Researcher: A lone tryptophan sits near a cluster of histidines at the binding site of our target, a DUF1569 domain-containing protein.

The target sequence is: MKKLVQYVNELKTYLLSASTLNEKVSSSSVGWHIDHSLLVLSQIIAAMETSDPVNYQYHFNLKRFIAFSMNRFPRGAAKAPKQVKPTEAFNETTTIAAFENIMRRLTVLENLAPNQFFLHPFFGKLNKKAAIKMLTIHTAHHILIIKDIIQKQA

The starting minibinder is: NDEEEALAKLADKLFKGALKLQSEADKMDEGSPEFKAFMKKMRKIVAFMKKHYKDMPAKDDDI

Backbone model:
């Protein structure tokens, strides 16, 4: 949990660069990556809140094993589902409010029962511990892309 | 650099192709010697990928 909070706070520092785009690194701007990361956090926490932990069952998932073992997601390997694609142009005021909301939602996530879960399209059912790790890797993945967009701006 | 790009594409193909390996794993008892041997092979592949992996450019709504 501490590392996820640190990454969300780091992500907020990139608001100043939201309009930055480098198509050699990503077809999407820094602002898109910020908004996408916040949508993923919000939607996953909401899905876990409504889950019944009795319905959680561990199942070995090779894609999850690989991604968690590498501690990263490969870039360009998969597309984000529609539900977590920002549909509006980046708006700083809206995104600042989303950061404030996410800080409260992270407290909800920490207080969930261990086997509250969500269904990931690639990794299957992820309980609280696995979901926190997945969200940490996912947020770091987009921070690395953002850093490359900014640093490789030529 | 062509070798590095080829290795990145191979890592991507392995990640995308994991569904076939998933089906094989699903037929095994997770406590069996067969599953343990399967996991030993998967750990070797991950170690290779960690040593040789390079990030590809992000495209369209990268996950």
């Amino acid at each position: 949990m501490k590392k996820l909070v640190q990454y969300v706070n780091e992500l907020k520092t990139y608001l100043l660069s939201a309009s930055t785009l480098n198509e050699k690194v990503s077809s999407s701007s820094v602002g898109w990556h910020i908004d996408h990361s916040l949508l993923v956090l919000s939607q996953i926490i909401a899905a876990m809140e409504t889950s019944d932990p009795v319905n959680y069952q561990y199942h070995f998932n090779l894609k999850r094993f690989i991604a968690f073992s590498m501690n990263r997601f490969p870039r360009g390997a998969a597309k984000a589902p529609k539900q977590v694609k920002p549909t509006e142009a980046f708006n700083e005021t809206t995104t600042i409010a989303a950061f404030e909301n996410i800080m409260r939602r992270l407290t909800v996530l920490e207080n969930l029962a261990p086997n509250q879960f969500f269904l990931h399209p690639f990794f299957g059912k992820l309980n609280k511990k696995a979901a926190i790790k997945m969200l940490t890797i996912h947020t770091a993945h987009h921070i690395l892309i953002i850093k490359d967009i900014i640093q490789k701006q030529a | 650099n062509d070798e590095e790009e080829a290795l990145a594409k191979l890592a991507d193909k392995l990640f995308k192709g994991a569904l076939k390996l998933q089906s094989e794993a699903d037929k095994m008892d997770e406590g069996s010697p067969e599953f343990k041997a399967f996991m030993k092979k998967m750990r070797k592949i991950v170690a290779f990928m960690k040593k040789h992996y390079k990030d590809m450019p992000a495209k369209d709504d990268d996950i």

How do they meet?

Modeller: Every structure and outcome here is computed, and none has been checked by experiment. Two binder helices cover a hydrophobic patch including target F60, L62, I66 and M70. The binder's acidic tail reaches target W32, H141 and H142.

Researcher: What does the binder mutation A58L do?

Modeller: Predicted affinity is about unchanged, so the starting design stays. In the tail, alanine makes a backbone hydrogen bond with target V25 and rests on I145. Leucine gives up both and only grazes target D148, which suggests those contacts are dispensable.

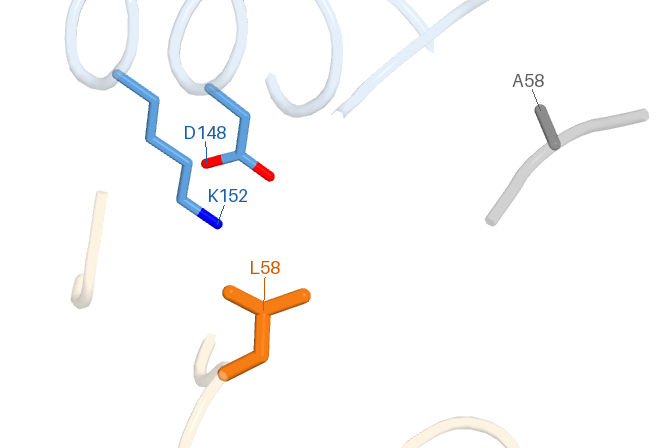
A58L near target D148 and K152, with the old binder overlaid on the new pose, the old side chain gray, the new one orange and target residues blue. Each close-up shows one of several predicted models, with close polar atoms joined by dashes; the text counts only contacts that most of the models share.

Researcher: And D55P, in the loop after the second helix?

Modeller: It is far superior by the score and becomes the best design so far. Aspartate's salt bridge to target R75 goes, but proline still lies against that arginine. Binder F15 gains target M70, R72 and F73. Proline restricts the backbone, which may help seat the helices and tail together.

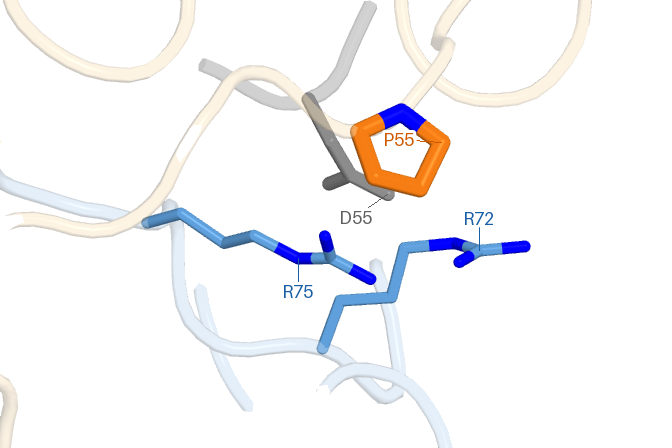
D55P with target R72 and R75.

Researcher: What about K59E+I63R in the tail?

Modeller: Predicted affinity decreases sharply, and the pair is dropped. K59 lay against target G76, and glutamate hydrogen-bonds to the backbone there and at R75. Arginine, however, loses isoleucine's hold on target A78, F122, H138 and H142, and the pose shifts. A positive charge may suit that partly hydrophobic pocket poorly, though neither mutation is tested alone.

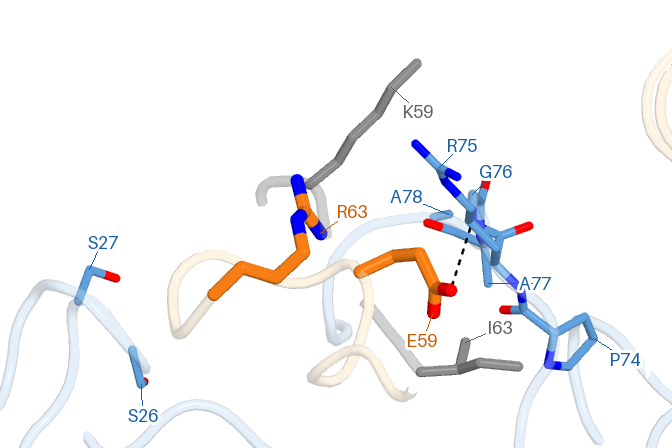
K59E+I63R, with the old binder overlaid on the new pose, near target R75, G76 and A78.

Researcher: How does D60L fare?

Modeller: It is much less likely to bind, by the model, and is discarded. Aspartate hydrogen-bonds to target S27, whereas leucine finds no lasting partner, so a polar tether for the tail may be missing. Binder F15 also loses target I66, M70 and R72.

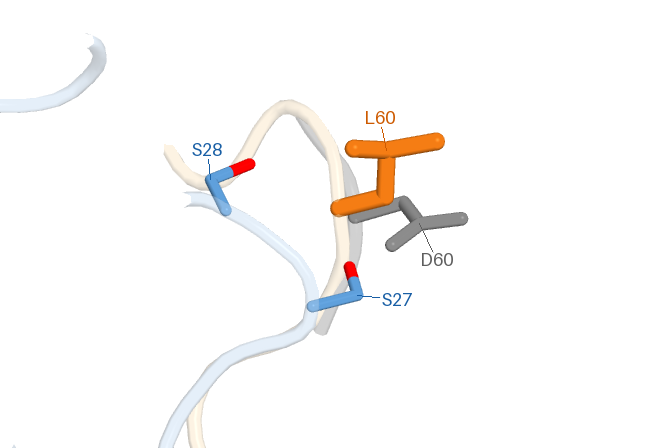
D60L with target S27 and S28.

Researcher: What comes of E30K+A58N?

Modeller: The pair is predicted to stabilize the complex, and both are kept. Between the helices, lysine stays against target F60 without glutamate's hydrogen bond to its backbone. Asparagine leaves target V25 and S26 and lies along R75 and G76, while binder K59 gains a backbone hydrogen bond with target S27. The tail may be better seated, but the credit cannot be divided.

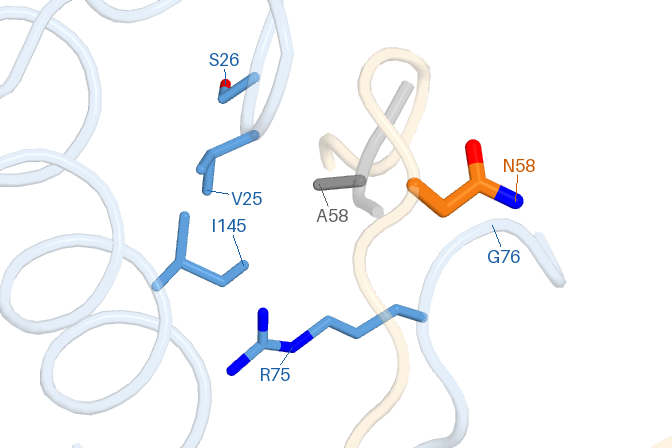
A58N with target V25, S26, R75 and G76.

Researcher: And K50M+I63H?

Modeller: This step is far inferior by the score and is not kept. On the second helix, methionine meets target M70 just as lysine did. Histidine retains target F73 and H138 but loses A78 and the backbone's hydrogen bonds to H36 and H142, and the pose moves. The more polar last residue is a plausible cause, though it is not isolated.

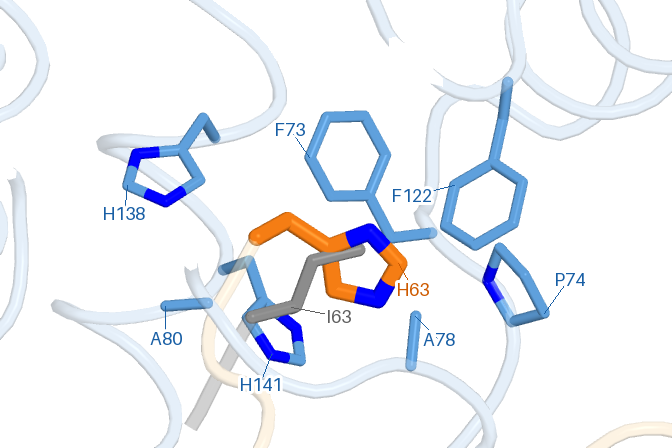
I63H with target F73, A78, H138 and H141.

Researcher: What does N58Y do?

Modeller: Predicted affinity decreases, so asparagine stays. Tyrosine lies on target I145 instead of R75 and G76, and binder K59 loses contacts with target S26 and S27. The bulky ring may pull this stretch of tail out of place.

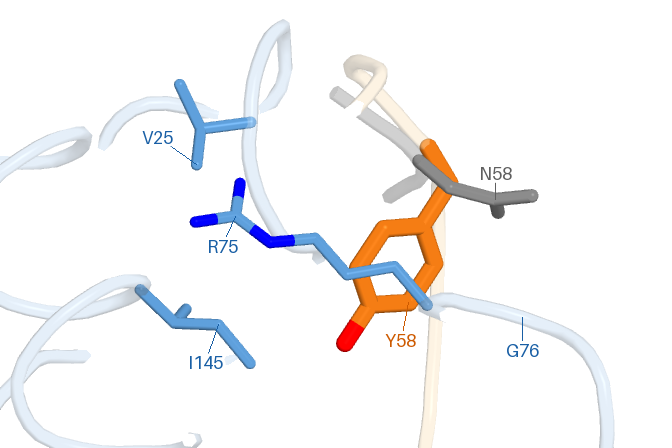
N58Y with target V25, R75, G76 and I145.

Researcher: What about K30L+P57W?

Modeller: It is predicted to destabilize the complex greatly and is set aside. Leucine trades target F60 for target Y58. In the tail, where proline only skimmed the surface, tryptophan covers target H141, L144 and I145 and hydrogen-bonds to D148. Yet binder F15 loses target M70, R72 and F73. The new contacts apparently cannot offset the losses, and either mutation could be responsible.

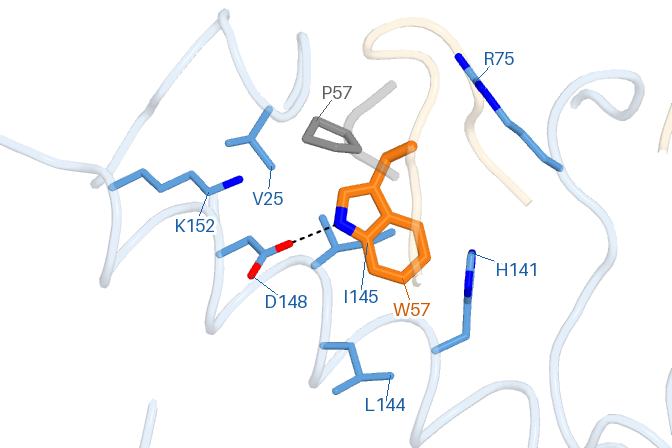
P57W with target H141, L144, I145 and D148.

Researcher: How does M56Q turn out?

Modeller: Predicted affinity increases, making this the best design so far. Methionine and glutamine both merely brush target R75, although binder D62 gains target K79. A polar side chain may suit this loop position, but its own contacts do not explain the gain.

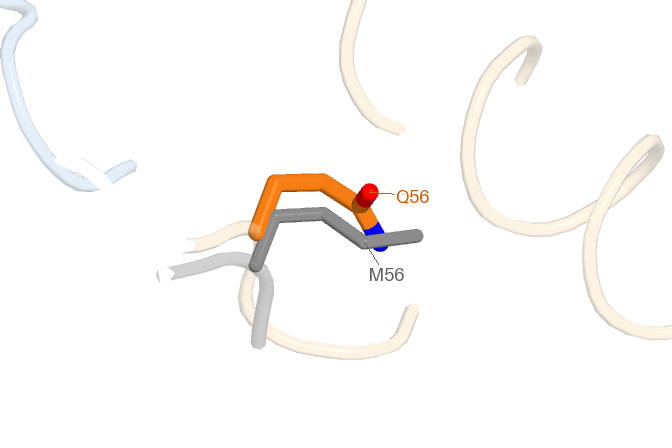
M56Q, with no target residue close enough to draw.

Researcher: And D26Q, on the first helix?

Modeller: It is about level by the score, so aspartate remains. Neither residue holds a steady contact with the target. Binder Q22 gains a hydrogen bond to target N61, without evident benefit.

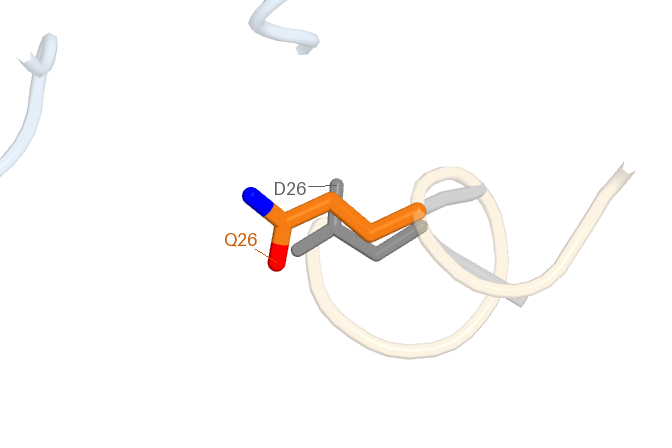
D26Q, with no target residue near enough to show.

Researcher: What happens with R43K+I63F?

Modeller: The design is about as likely to bind, by the model, and neither mutation is adopted. On the second helix, lysine settles against target F65, which arginine only grazed. Phenylalanine preserves the backbone's hydrogen bonds to target H36, H138 and H142, stays on F73 and A78, and exchanges H141 for H120 and F122.

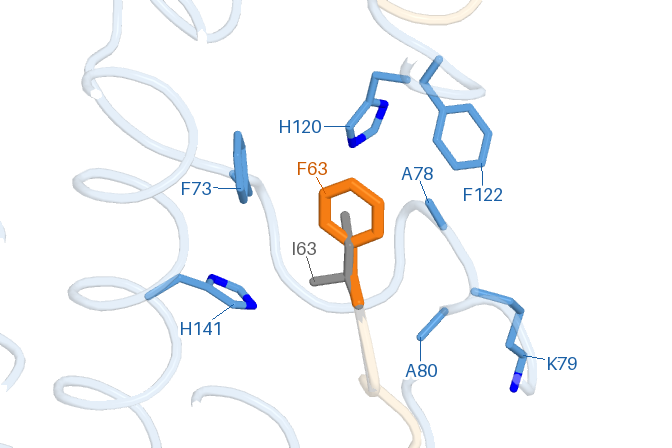
I63F with target F73, A78, H120, F122 and H141.

Researcher: And I63F alone?

Modeller: Predicted affinity again holds about steady, and isoleucine stays. The same hydrogen bonds persist, and the ring meets target H120 in place of H141. The pocket seems to accept either a branched or an aromatic hydrophobic side chain.

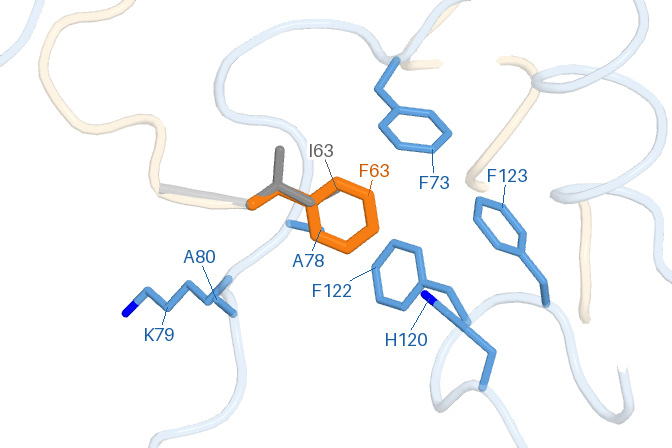
I63F with target F73, A78, H120 and F123.

Researcher: What does E4A do, early in the first helix?

Modeller: Predicted affinity decreases steeply, so glutamate is retained. Neither residue has a lasting target contact, yet binder F15 loses target I66, M70 and R72. The effect appears indirect, and contacts at the mutated position cannot explain it.

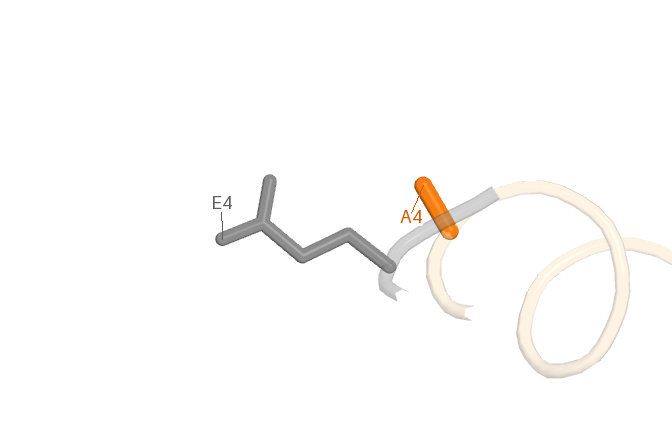
E4A, with the old binder overlaid on the new pose and no target residue within drawing range.

Researcher: How about K30P?

Modeller: It is far inferior by the score and is dropped. Lysine's contact with target F60 disappears, and far away binder D62 loses hydrogen bonds to target A80. Proline may distort the turn between the helices.

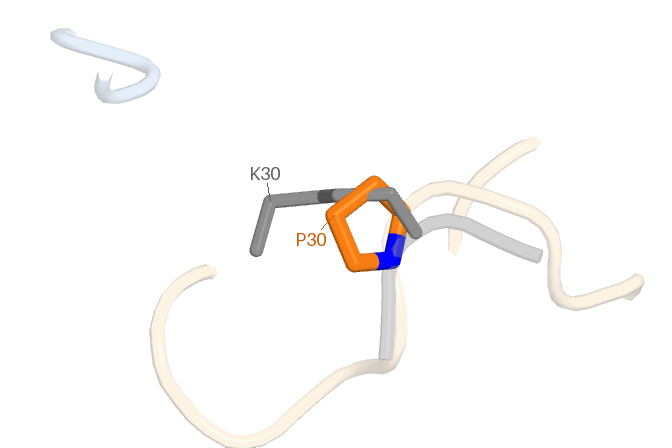
K30P, with the old binder overlaid on the new pose and no target residue close enough to show.

Researcher: What does D60L do on the present design?

Modeller: It is predicted to destabilize the complex and is again rejected. Aspartate now only brushes target S27, and leucine just reaches G76, so a lost S27 hydrogen bond cannot be the whole explanation. Binder D61 loses target R75 and H141, and binder D62 loses target K79, suggesting that aspartate helps position its neighbours.

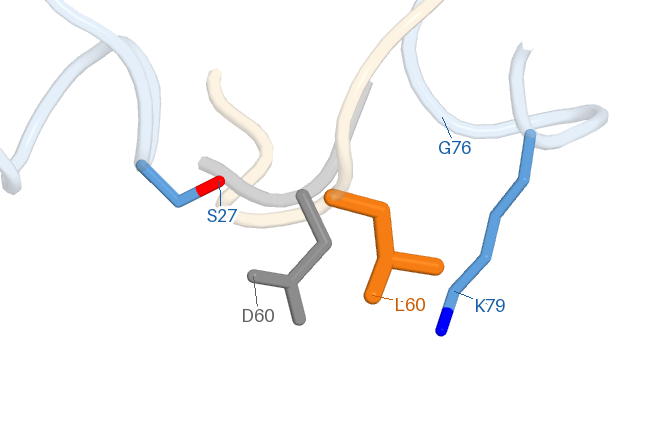
D60L with target S27, G76 and K79.

Researcher: And S23D+I63F?

Modeller: By the score it roughly ties with the best design so far, which stands. On the first helix, neither serine nor aspartate steadily engages the target. Phenylalanine again keeps the backbone's hydrogen bonds to the histidines while swapping target H141 for H120 and F122.

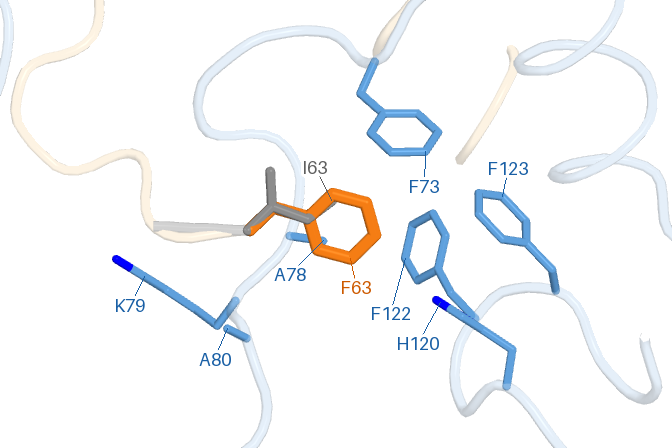
I63F with target F73, A78, H120 and F122.

Researcher: What about L21W?

Modeller: It is less likely to bind, by the model, so leucine stays. Both residues make only glancing contact with target L62 from the first helix, and binder Q22 gains contact there. The contacts leave the decline unexplained.

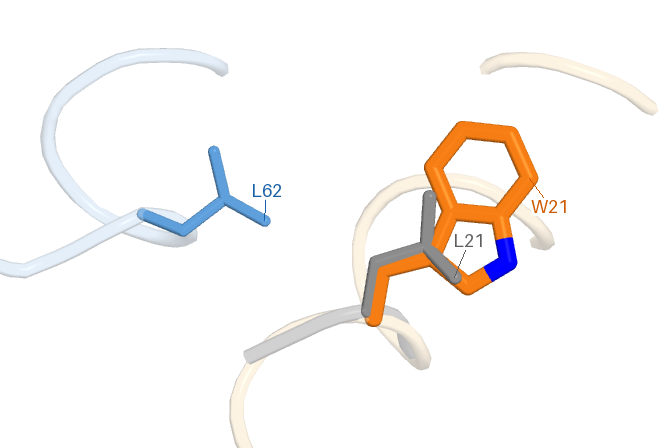
L21W with target L62.

Researcher: Which design is best overall?

Modeller: The one carrying E30K+D55P+M56Q+A58N. It is far superior to the start by the score, and its interface is predicted with confidence.

Its sequence is: NDEEEALAKLADKLFKGALKLQSEADKMDKGSPEFKAFMKKMRKIVAFMKKHYKPQPNKDDDI

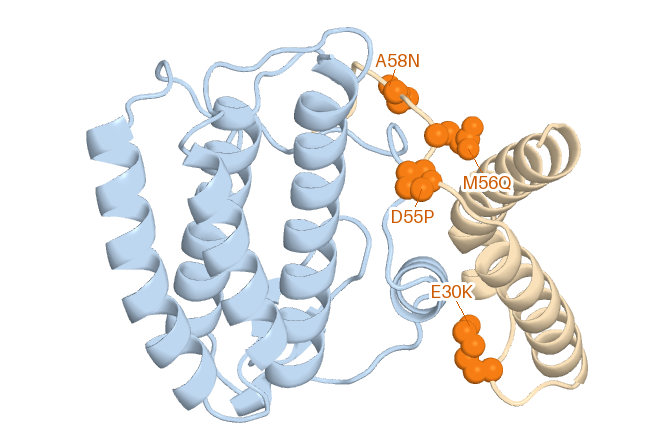
The whole final complex, with the target pale blue, the binder pale orange and side chains that differ from the start as orange spheres.

Researcher: So what does this target want from a binder?

Modeller: The predictions favor a hydrophobic helical face. Binder F15 lies across target I66, M70 and R72 through P74, with binder L19 alongside. Binder F35, F38, M39 and M42 cover target F60, L62 and F65, while binder M49 and Y53 meet target M70. Binder Q22 adds hydrogen bonds to the target backbone.

They also favor a proline at binder position 55, against target R75, leading into a mostly polar tail with Q56 and D60. N58 and K30 are supported as a pair. Binder D61 hydrogen-bonds to target H141, and binder D62 rests on target W32 and forms a salt bridge with K85. Isoleucine or phenylalanine suits binder position 63, whose backbone engages the histidines.

They disfavor alanine at binder position 4, tryptophan at 21, proline at 30, tyrosine at 58 and leucine at 60. Arginine or histidine at 63, leucine at 30 and tryptophan at 57 are suspect, though seen only in pairs. Most large drops in predicted affinity coincide with binder F15 leaving target M70 and R72, so the predictions favor keeping that ring seated, even when the mutation lies far away.